Designing a minibinder against a Flavobacterium DUF3805 protein

The starting design was a helical minibinder of 74 residues, set against a DUF3805 domain-containing protein from Flavobacterium. Every structure and outcome here came from computer prediction rather than laboratory measurement.

Target sequence: MSCNSQPKNNLFTSEFGYSIILPEKWAEYEDEENVNAFFDTENWTGNLRITVIELDRNIDDNYIEKEYKSLKNAEKIITQNGYIGFKYLEKSQDGLMYYWQLFYKNKLFVCSFLLNPENNTKLKETELEKVGKIINSLKAFNKTSP

Starting binder: MSKRERAERRQRNGGRLLKAFKKLVKELAEEDPDITADAAVEAFYETLSDDDKQYFHEPDAALLLIAARFLLSQ

Modelled complex:
């Protein structure tokens, strides 16, 4: 019996051209179209969704600034892989919806997490930290190279 | 239906709707290059069946608006 175990993080590679590092016991919902969705299998607190939207050209910096200005209370961010974007929060009838938009070359990553309001405060804070780390790990790739 | 099950159904429906929406946006932009994101989402909503409208909620509209603004920026 092993007395020394560490949380296992799993690499998830999307057919839509990105990877993320999922915490132990997080899983991807099967059979999702055009969107990947993920959840904590042990303590469901909501679903993390990641949608990739592509242009046929690189994203114009003017668009990024225009979108940022259109969002109320958005905070500019840079992920560990250098992807610029912003995060913000919107009220929903079902709770709070957390959003991230990340921009890289011709790709927009729209990430959202609807936090279940019935979870206790500590669980909600812990799961939001995990979601933040997942988003920070996002790495884009092209399918032309192994 | 539990909150988790409702959330799962909504997220799956939203992904399916996004695929249809991306196709419609391209068609609408070809016909009206000045179409706005709001107009595109409204046009898409009017194409939905009553069942799909039943599951078309504020978060789904938000995702489609983001997608429309991005796609129409080309």
């Amino acid at each position: 019996m092993s007395c020394n175990s560490q949380p296992k993080n799993n690499l998830f590679t999307s057919e839509f051209g990105y990877s993320i590092i999922l915490p132990e016991k997080w899983a991807e919902y099967e059979d999702e179209e055009n969107v990947n969705a993920f959840f904590d299998t042990e303590n469901w607190t909501g679903n993390l969704r990641i949608t990739v939207i592509e242009l046929d050209r690189n994203i114009d910096d003017n668009y990024i600034e225009k979108e940022y200005k259109s969002l109320k209370n958005a905070e500019k961010i840079i992920t560990q892989n250098g992807y610029i974007g912003f995060k913000y929060l919107e009220k929903s009838q079902d709770g709070l919806m957390y959003y991230w938009q990340l921009f890289y070359k011709n790709k927009l990553f729209v990430c959202s997490f609807l936090l279940n309001p019935e979870n206790n405060t500590k669980l909600k804070e812990t799961e939001l930290e995990k979601v933040g780390k997942i988003i920070n790990s996002l790495k884009a790739f092209n399918k032309t190279s192994p | 239906m539990s909150k988790r099950e409702r959330a799962e159904r909504r997220q799956r429906n939203g992904g399916r709707l996004l695929k249809a929406f991306k196709k419609l946006v391209k068609e609408l932009a070809e016909e009206d290059p000045d179409i706005t994101a709001d107009a595109a989402v409204e046009a898409f909503y009017e194409t939905l069946s009553d069942d799909d409208k039943q599951y078309f909620h504020e978060p789904d509209a938000a995702l489609l608006l983001i997608a429309a603004r991005f796609l129409l920026s080309q």

The binder's helix 1 lay along the target's loop residues Tyr29, Asn34 and Trp44 and strand residues Asn47 and Arg49. Helix 4 covered a hydrophobic patch including the target's Ile53, Leu55, Tyr63 and Val110. Each trial modified the best design so far, and only improvements were carried forward.

The first trial was R4K+Q11S, in helix 1. Arg4 had rested on the target's Trp44, and Gln11 on Tyr29, Asn47 and Arg49, with hydrogen bonds to Glu32 and Asn47. Predicted binding was about level with the starting design, which was retained. Lys4 lay against the target's Phe39 and Trp44, and Ser11 hydrogen-bonded to Asn34, perhaps offsetting the lost glutamine contacts.

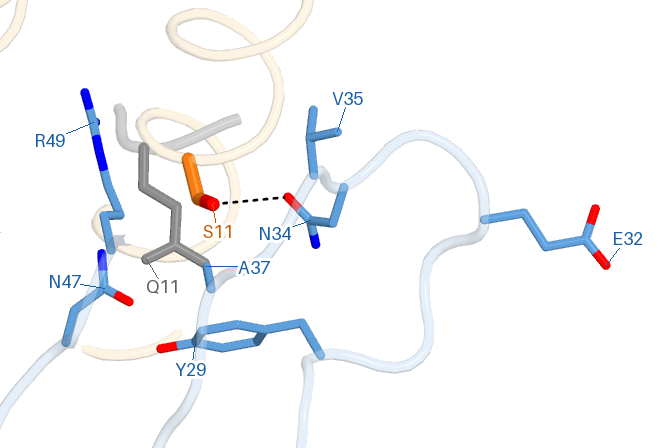
Q11S near the target's Asn34, Asn47 and Arg49, with the old side chain gray, the new one orange and target residues blue. Dashes in these pictures mark polar contacts in a single prediction; the text goes by what most predictions agree on, which may be fewer bonds.

Next came R4E+R10Q+I66V. Arg4 had touched the target's Trp44, Arg10 had formed a salt bridge with Asp94, and Ile66 in helix 4 had met Val110. The variant was predicted to engage the target less strongly. The binder shifted, and although Val66 reached the target's Gln101, Leu108 and Val110, neither Glu4 nor Gln10 held a contact. Losing the arginines' interactions may have outweighed that gain.

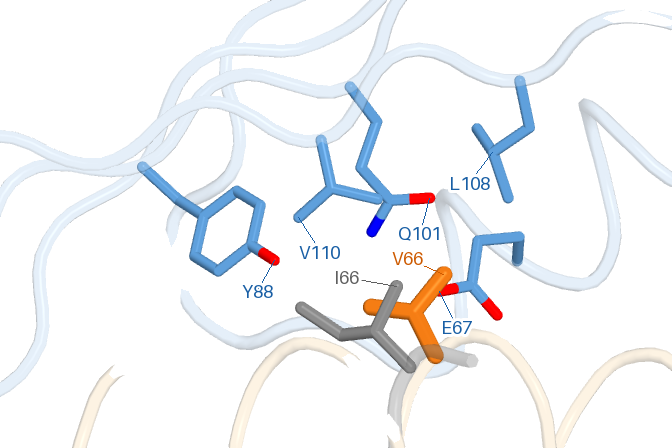
I66V with the target's Gln101, Leu108 and Val110.

R4L+R69F+S73V replaced Arg4 on the target's Trp44 and two helix 4 residues: Arg69, salt-bridged to Glu67, and Ser73, against Tyr63. The predicted outcome was a large loss. No reliable placement emerged, so contacts could not explain it, though phenylalanine cannot replace a salt bridge.

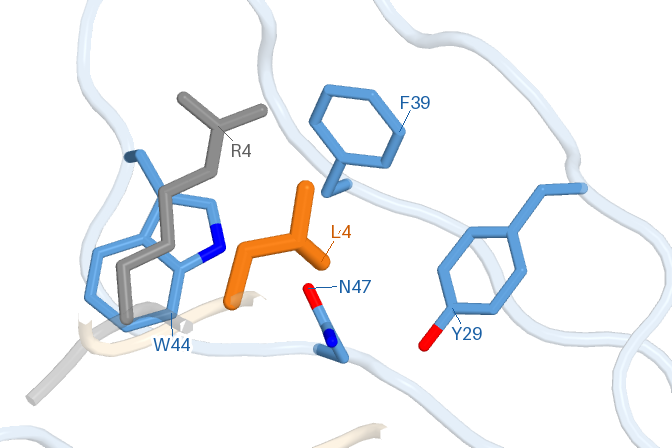
R4L beside the target's Tyr29, Phe39 and Trp44.

In K22S+R69H+Q74R, Lys22 of helix 1 had grazed the target's Val52, Arg69 had paired with Glu67, and terminal Gln74 had rested on Leu55. The modelled complex was weaker. The binder sat differently, with Ser22 on the target's Ile53, His69 only brushing Tyr63 and Glu67, and Arg74 grazing Arg57. The missing salt bridge was one plausible cause.

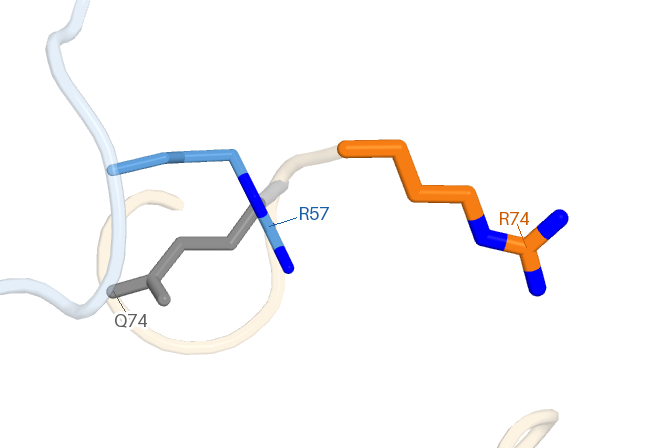
Q74R near the target's Arg57, with the old binder superimposed on the new pose.

K3S+Q11N removed Lys3's salt bridge to the target's Glu118 and shortened Gln11, which had touched Tyr29, Glu32, Asn47 and Arg49. Predicted binding was enhanced, and this became the best design so far. Ser3 met the target's Trp44, while Asn11 lay against Ala37 and Arg49 and kept the hydrogen bond to Asn47. The shorter amide may have fitted the strands better, but neither substitution was tested alone.

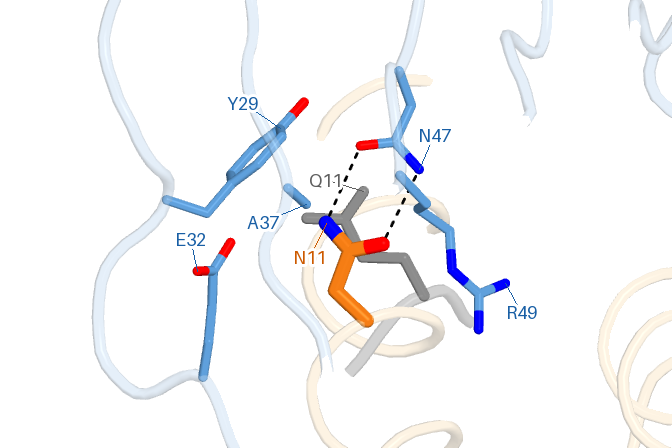
Q11N among the target's Ala37, Asn47 and Arg49.

R16E+R69Q changed Arg16 of helix 1, which skimmed the target's Glu33 and Asn34, and Arg69, the partner of Glu67. This variant was expected to bind far less strongly. It had no dependable pose, but both substitutions removed positive charge near target glutamates, a possible electrostatic penalty.

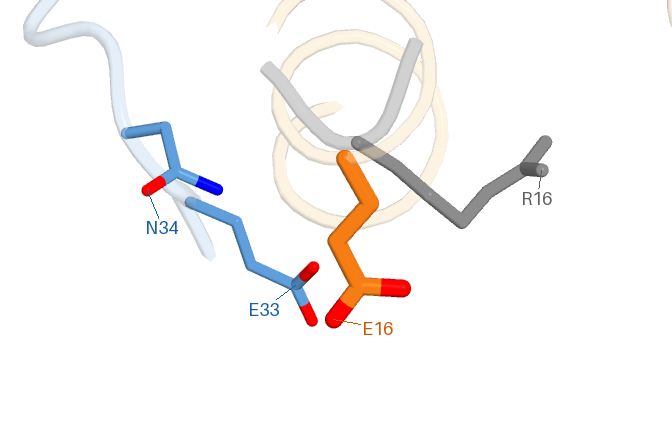
R16E near the target's Glu33 and Asn34, with the variant superimposed on the earlier pose.

N11K+R12L altered Asn11, hydrogen-bonded to the target's Asn47, and Arg12, which leaned on Asp31. The result was a large loss in predicted binding. Lys11 touched only the target's Tyr29, Leu12 made no lasting contact, and the binder's contacts with Asn34 disappeared. Lysine may have been unwelcome near the target's Arg49, and leucine poorly suited to an acidic loop.

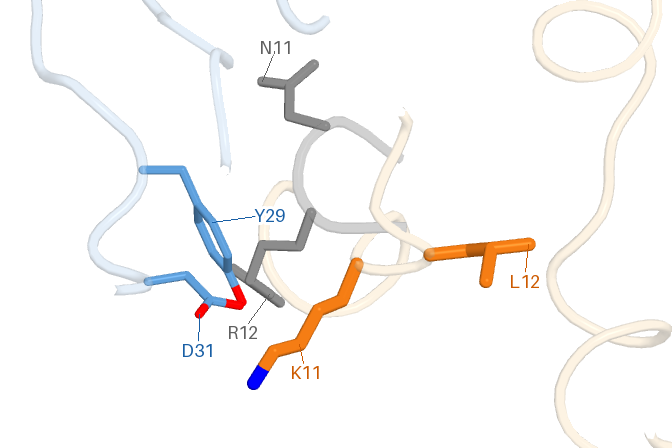
N11K+R12L with the target's Tyr29 and Asp31, the old binder superimposed on the new pose.

R4V+A67M+F70K involved Arg4, now on the target's Phe39 and Trp44, and two helix 4 residues: Ala67, grazing Ile53, and Phe70, nestled among Ile53, Leu55, Ile59, Tyr63 and Leu108. The variant engaged the target far less strongly in the prediction. Its position was unresolved, though placing lysine's charge in that hydrophobic patch was probably costly.

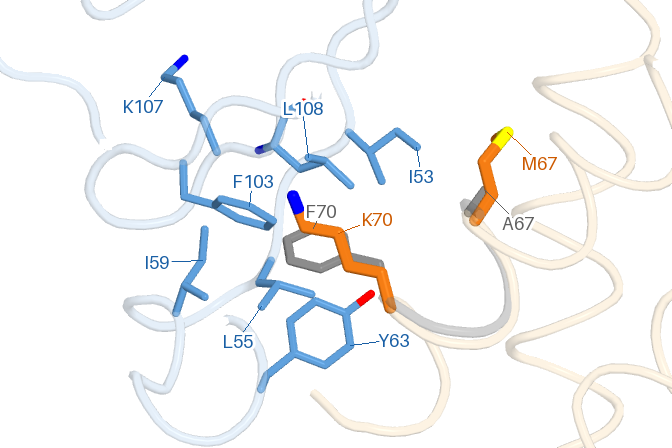
F70K and A67M near the target's Ile53, Leu55 and Tyr63, with the variant superimposed on the earlier pose.

R6P replaced a helix 1 arginine that only brushed the target's Asp94. The computed outcome was a loss. Pro6 made no stable contact, the binder's Ser3 and Ala7 left the target's Trp44, and Asn11 lost its hydrogen bond to Asn47. Proline lacks a backbone NH and probably distorted the helix, disturbing its neighbors.

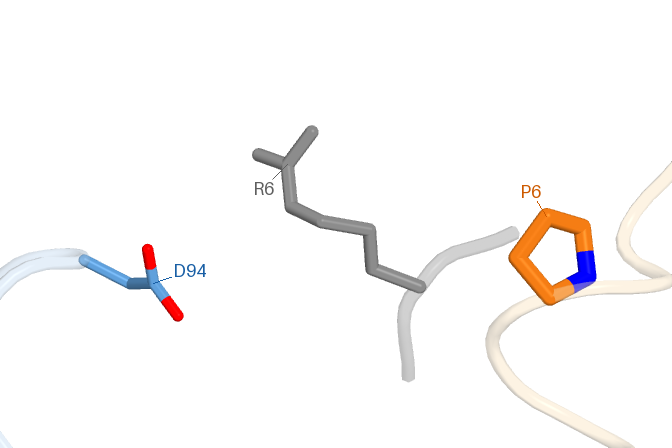
R6P near the target's Asp94.

I66Y+F70Y changed Ile66, on the target's Val110, and Phe70, in the hydrophobic patch. The predicted complex was much weaker. No trustworthy pose was available to explain this, but extra bulk and two hydroxyl groups may have been hard to accommodate there.

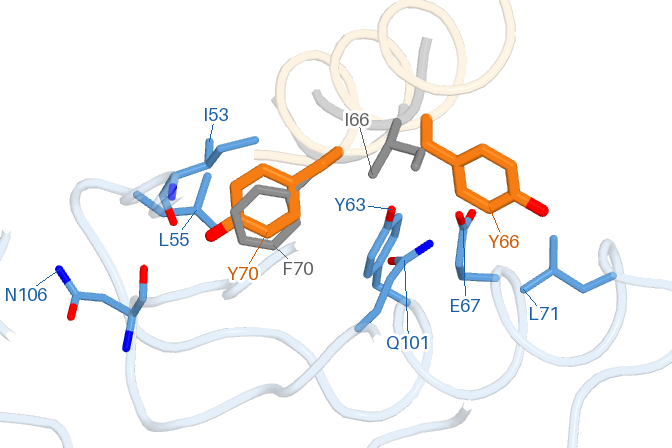
F70Y and I66Y near the target's Ile53, Tyr63 and Gln101, with the variant superimposed on the earlier pose.

A7I+G15T+A29R lay entirely in helix 1. Ala7 had touched the target's Trp44 and Asn47, Gly15 had made a backbone hydrogen bond to Asn34, and Ala29 had no steady partner. Modelled binding was enhanced, giving a new best design so far. Ile7 kept both contacts, Thr15 skimmed the target's Val35 and Arg49, Arg29 stayed unengaged, and the binder's Arg12 gained a salt bridge to Asp31. Fuller packing by isoleucine may have helped, although the three substitutions were never separated.

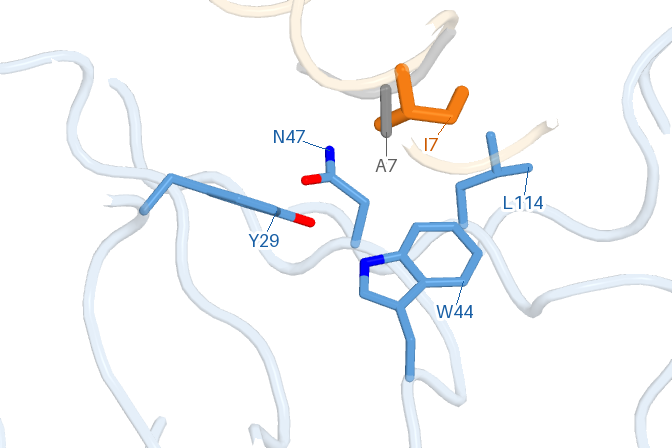
A7I with the target's Tyr29, Trp44 and Asn47.

E8Q changed a helix 1 glutamate lying against the target's Tyr29. The variant was expected to bind more strongly and was carried forward. Gln8 kept that contact and hydrogen-bonded to the backbone of the target's Glu30, while the binder's Arg4 also reached Tyr29. The amide supplied a hydrogen-bond donor and probably relieved repulsion from this acidic loop.

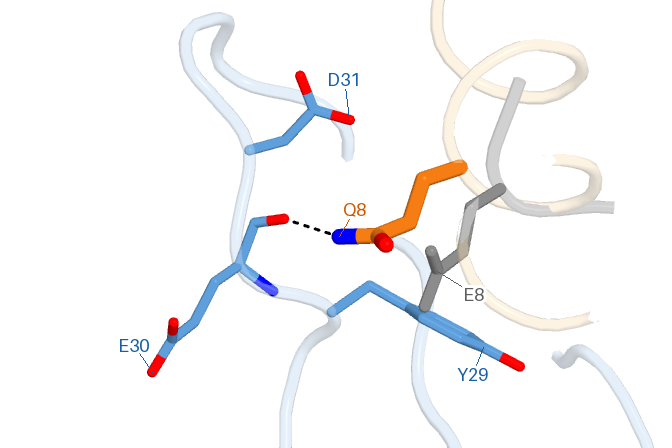
E8Q beside the target's Tyr29, Glu30 and Asp31.

P59S+F70A shrank two helix 4 residues: Pro59, on the target's Ser92, Met97 and Leu114, and Phe70, in the hydrophobic patch. Predicted binding was roughly at parity, so neither was kept. Ser59 grazed the target's Met97 and Tyr99, while Ala70 touched Leu55 and made a backbone hydrogen bond to Tyr63. Compensation may have come near the target's Asp94, which gained a hydrogen bond from the binder's His57 and was no longer close to the like charge of Glu58.

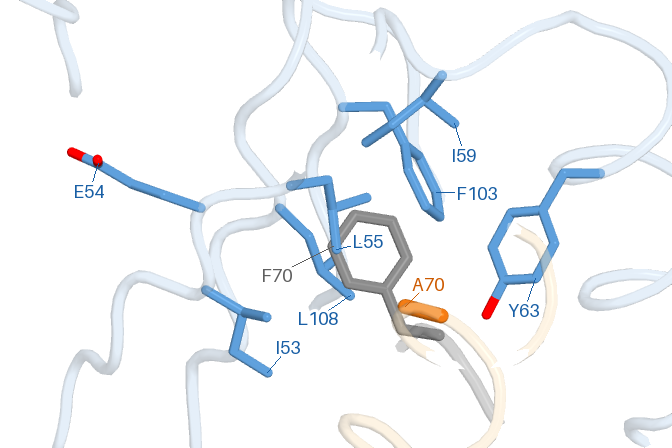
F70A among the target's Ile53, Leu55, Tyr63 and Leu108.

K22Y+Q74E replaced Lys22, now on the target's Ile53, and Gln74, on Leu55. The variant was predicted to engage the target much less strongly. Tyr22 and Glu74 merely brushed the target's Glu54 and Arg57, respectively. The binder shifted, and its Phe70 and Leu71 both left the target's Ile53, suggesting that helix 4 was less well seated.

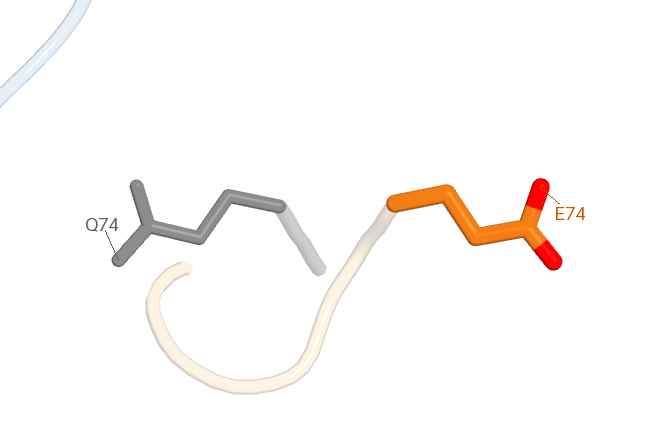
Q74E, with the old binder superimposed on the new pose and no target residue close enough to draw.

In R4Q+P59D, Arg4 had spanned the target's Tyr29, Phe39 and Trp44, and Pro59 had met Ser92, Met97 and Leu114. The predicted outcome was a large loss. Gln4 retained only Trp44, while Asp59 kept Met97 but sat close to the target's Asp94. Reduced aromatic contact and charge repulsion could both have contributed.

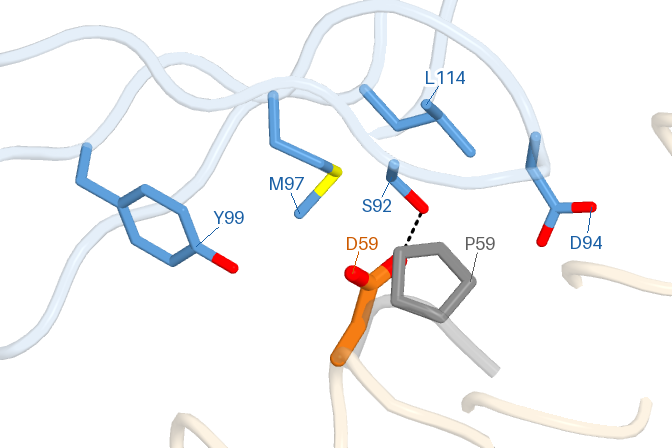
P59D near the target's Asp94, Met97 and Leu114.

R10E+Q74G changed Arg10, by now only grazing the target's Leu114, and Gln74, on Leu55. The modelled complex was essentially no different, and the variant was set aside. Gly74 skimmed the target's Leu55 and Arg57. Glu10 approached Asp94 while the binder's Glu58 ceased to, perhaps exchanging one repulsion for another.

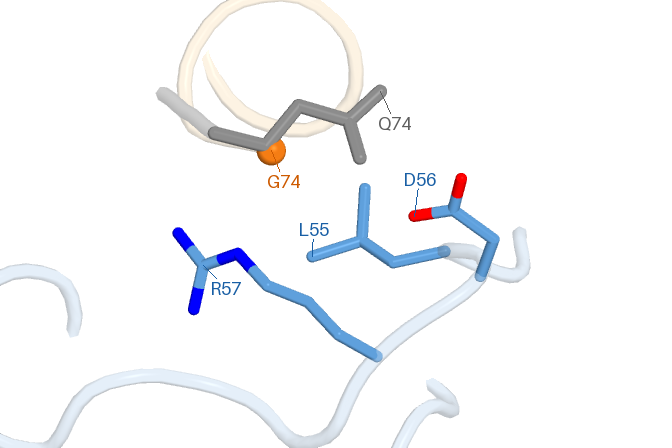
Q74G with the target's Leu55, Asp56 and Arg57.

The best design overall combined K3S+A7I+E8Q+Q11N+G15T+A29R, all in helix 1. It was predicted to bind far better than the start, with a confidently modelled interface.

Final binder: MSSRERIQRRNRNGTRLLKAFKKLVKELREEDPDITADAAVEAFYETLSDDDKQYFHEPDAALLLIAARFLLSQ

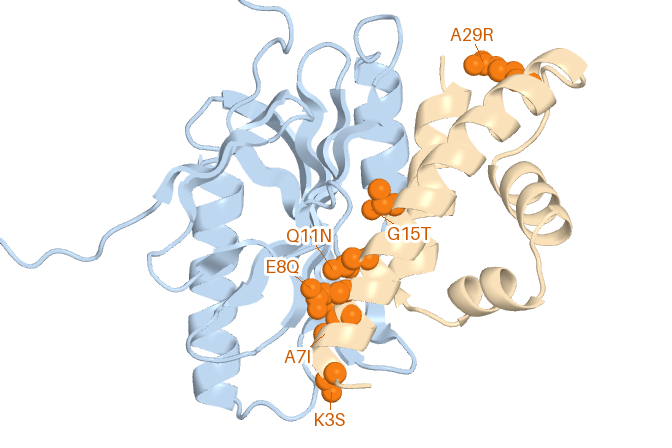
The final complex, with the target pale blue, the binder pale orange and side chains differing from the start as orange spheres.

On helix 1, the predictions favored a long, positive side chain at position 4 against the target's Tyr29, Phe39 and Trp44, with isoleucine at 7 alongside. They favored glutamine over glutamate at 8, a compact hydrogen-bonding residue at 11 near the target's Asn47, and arginine at 12 facing Asp31.

On helix 4, they favored keeping Arg69 opposite the target's Glu67 and nonpolar residues at 59, 63, 66 and 70 over the hydrophobic surface, although serine at 59 and alanine at 70 were tolerated together. Predicted losses accompanied proline at 6, lysine at 11 or 70, paired tyrosines at 66 and 70, aspartate at 59, and both replacements of Lys22. Only E8Q and R6P were tested alone, so the firmest predicted lessons were to offer the target's acidic loop an amide at position 8 and to keep proline out of position 6.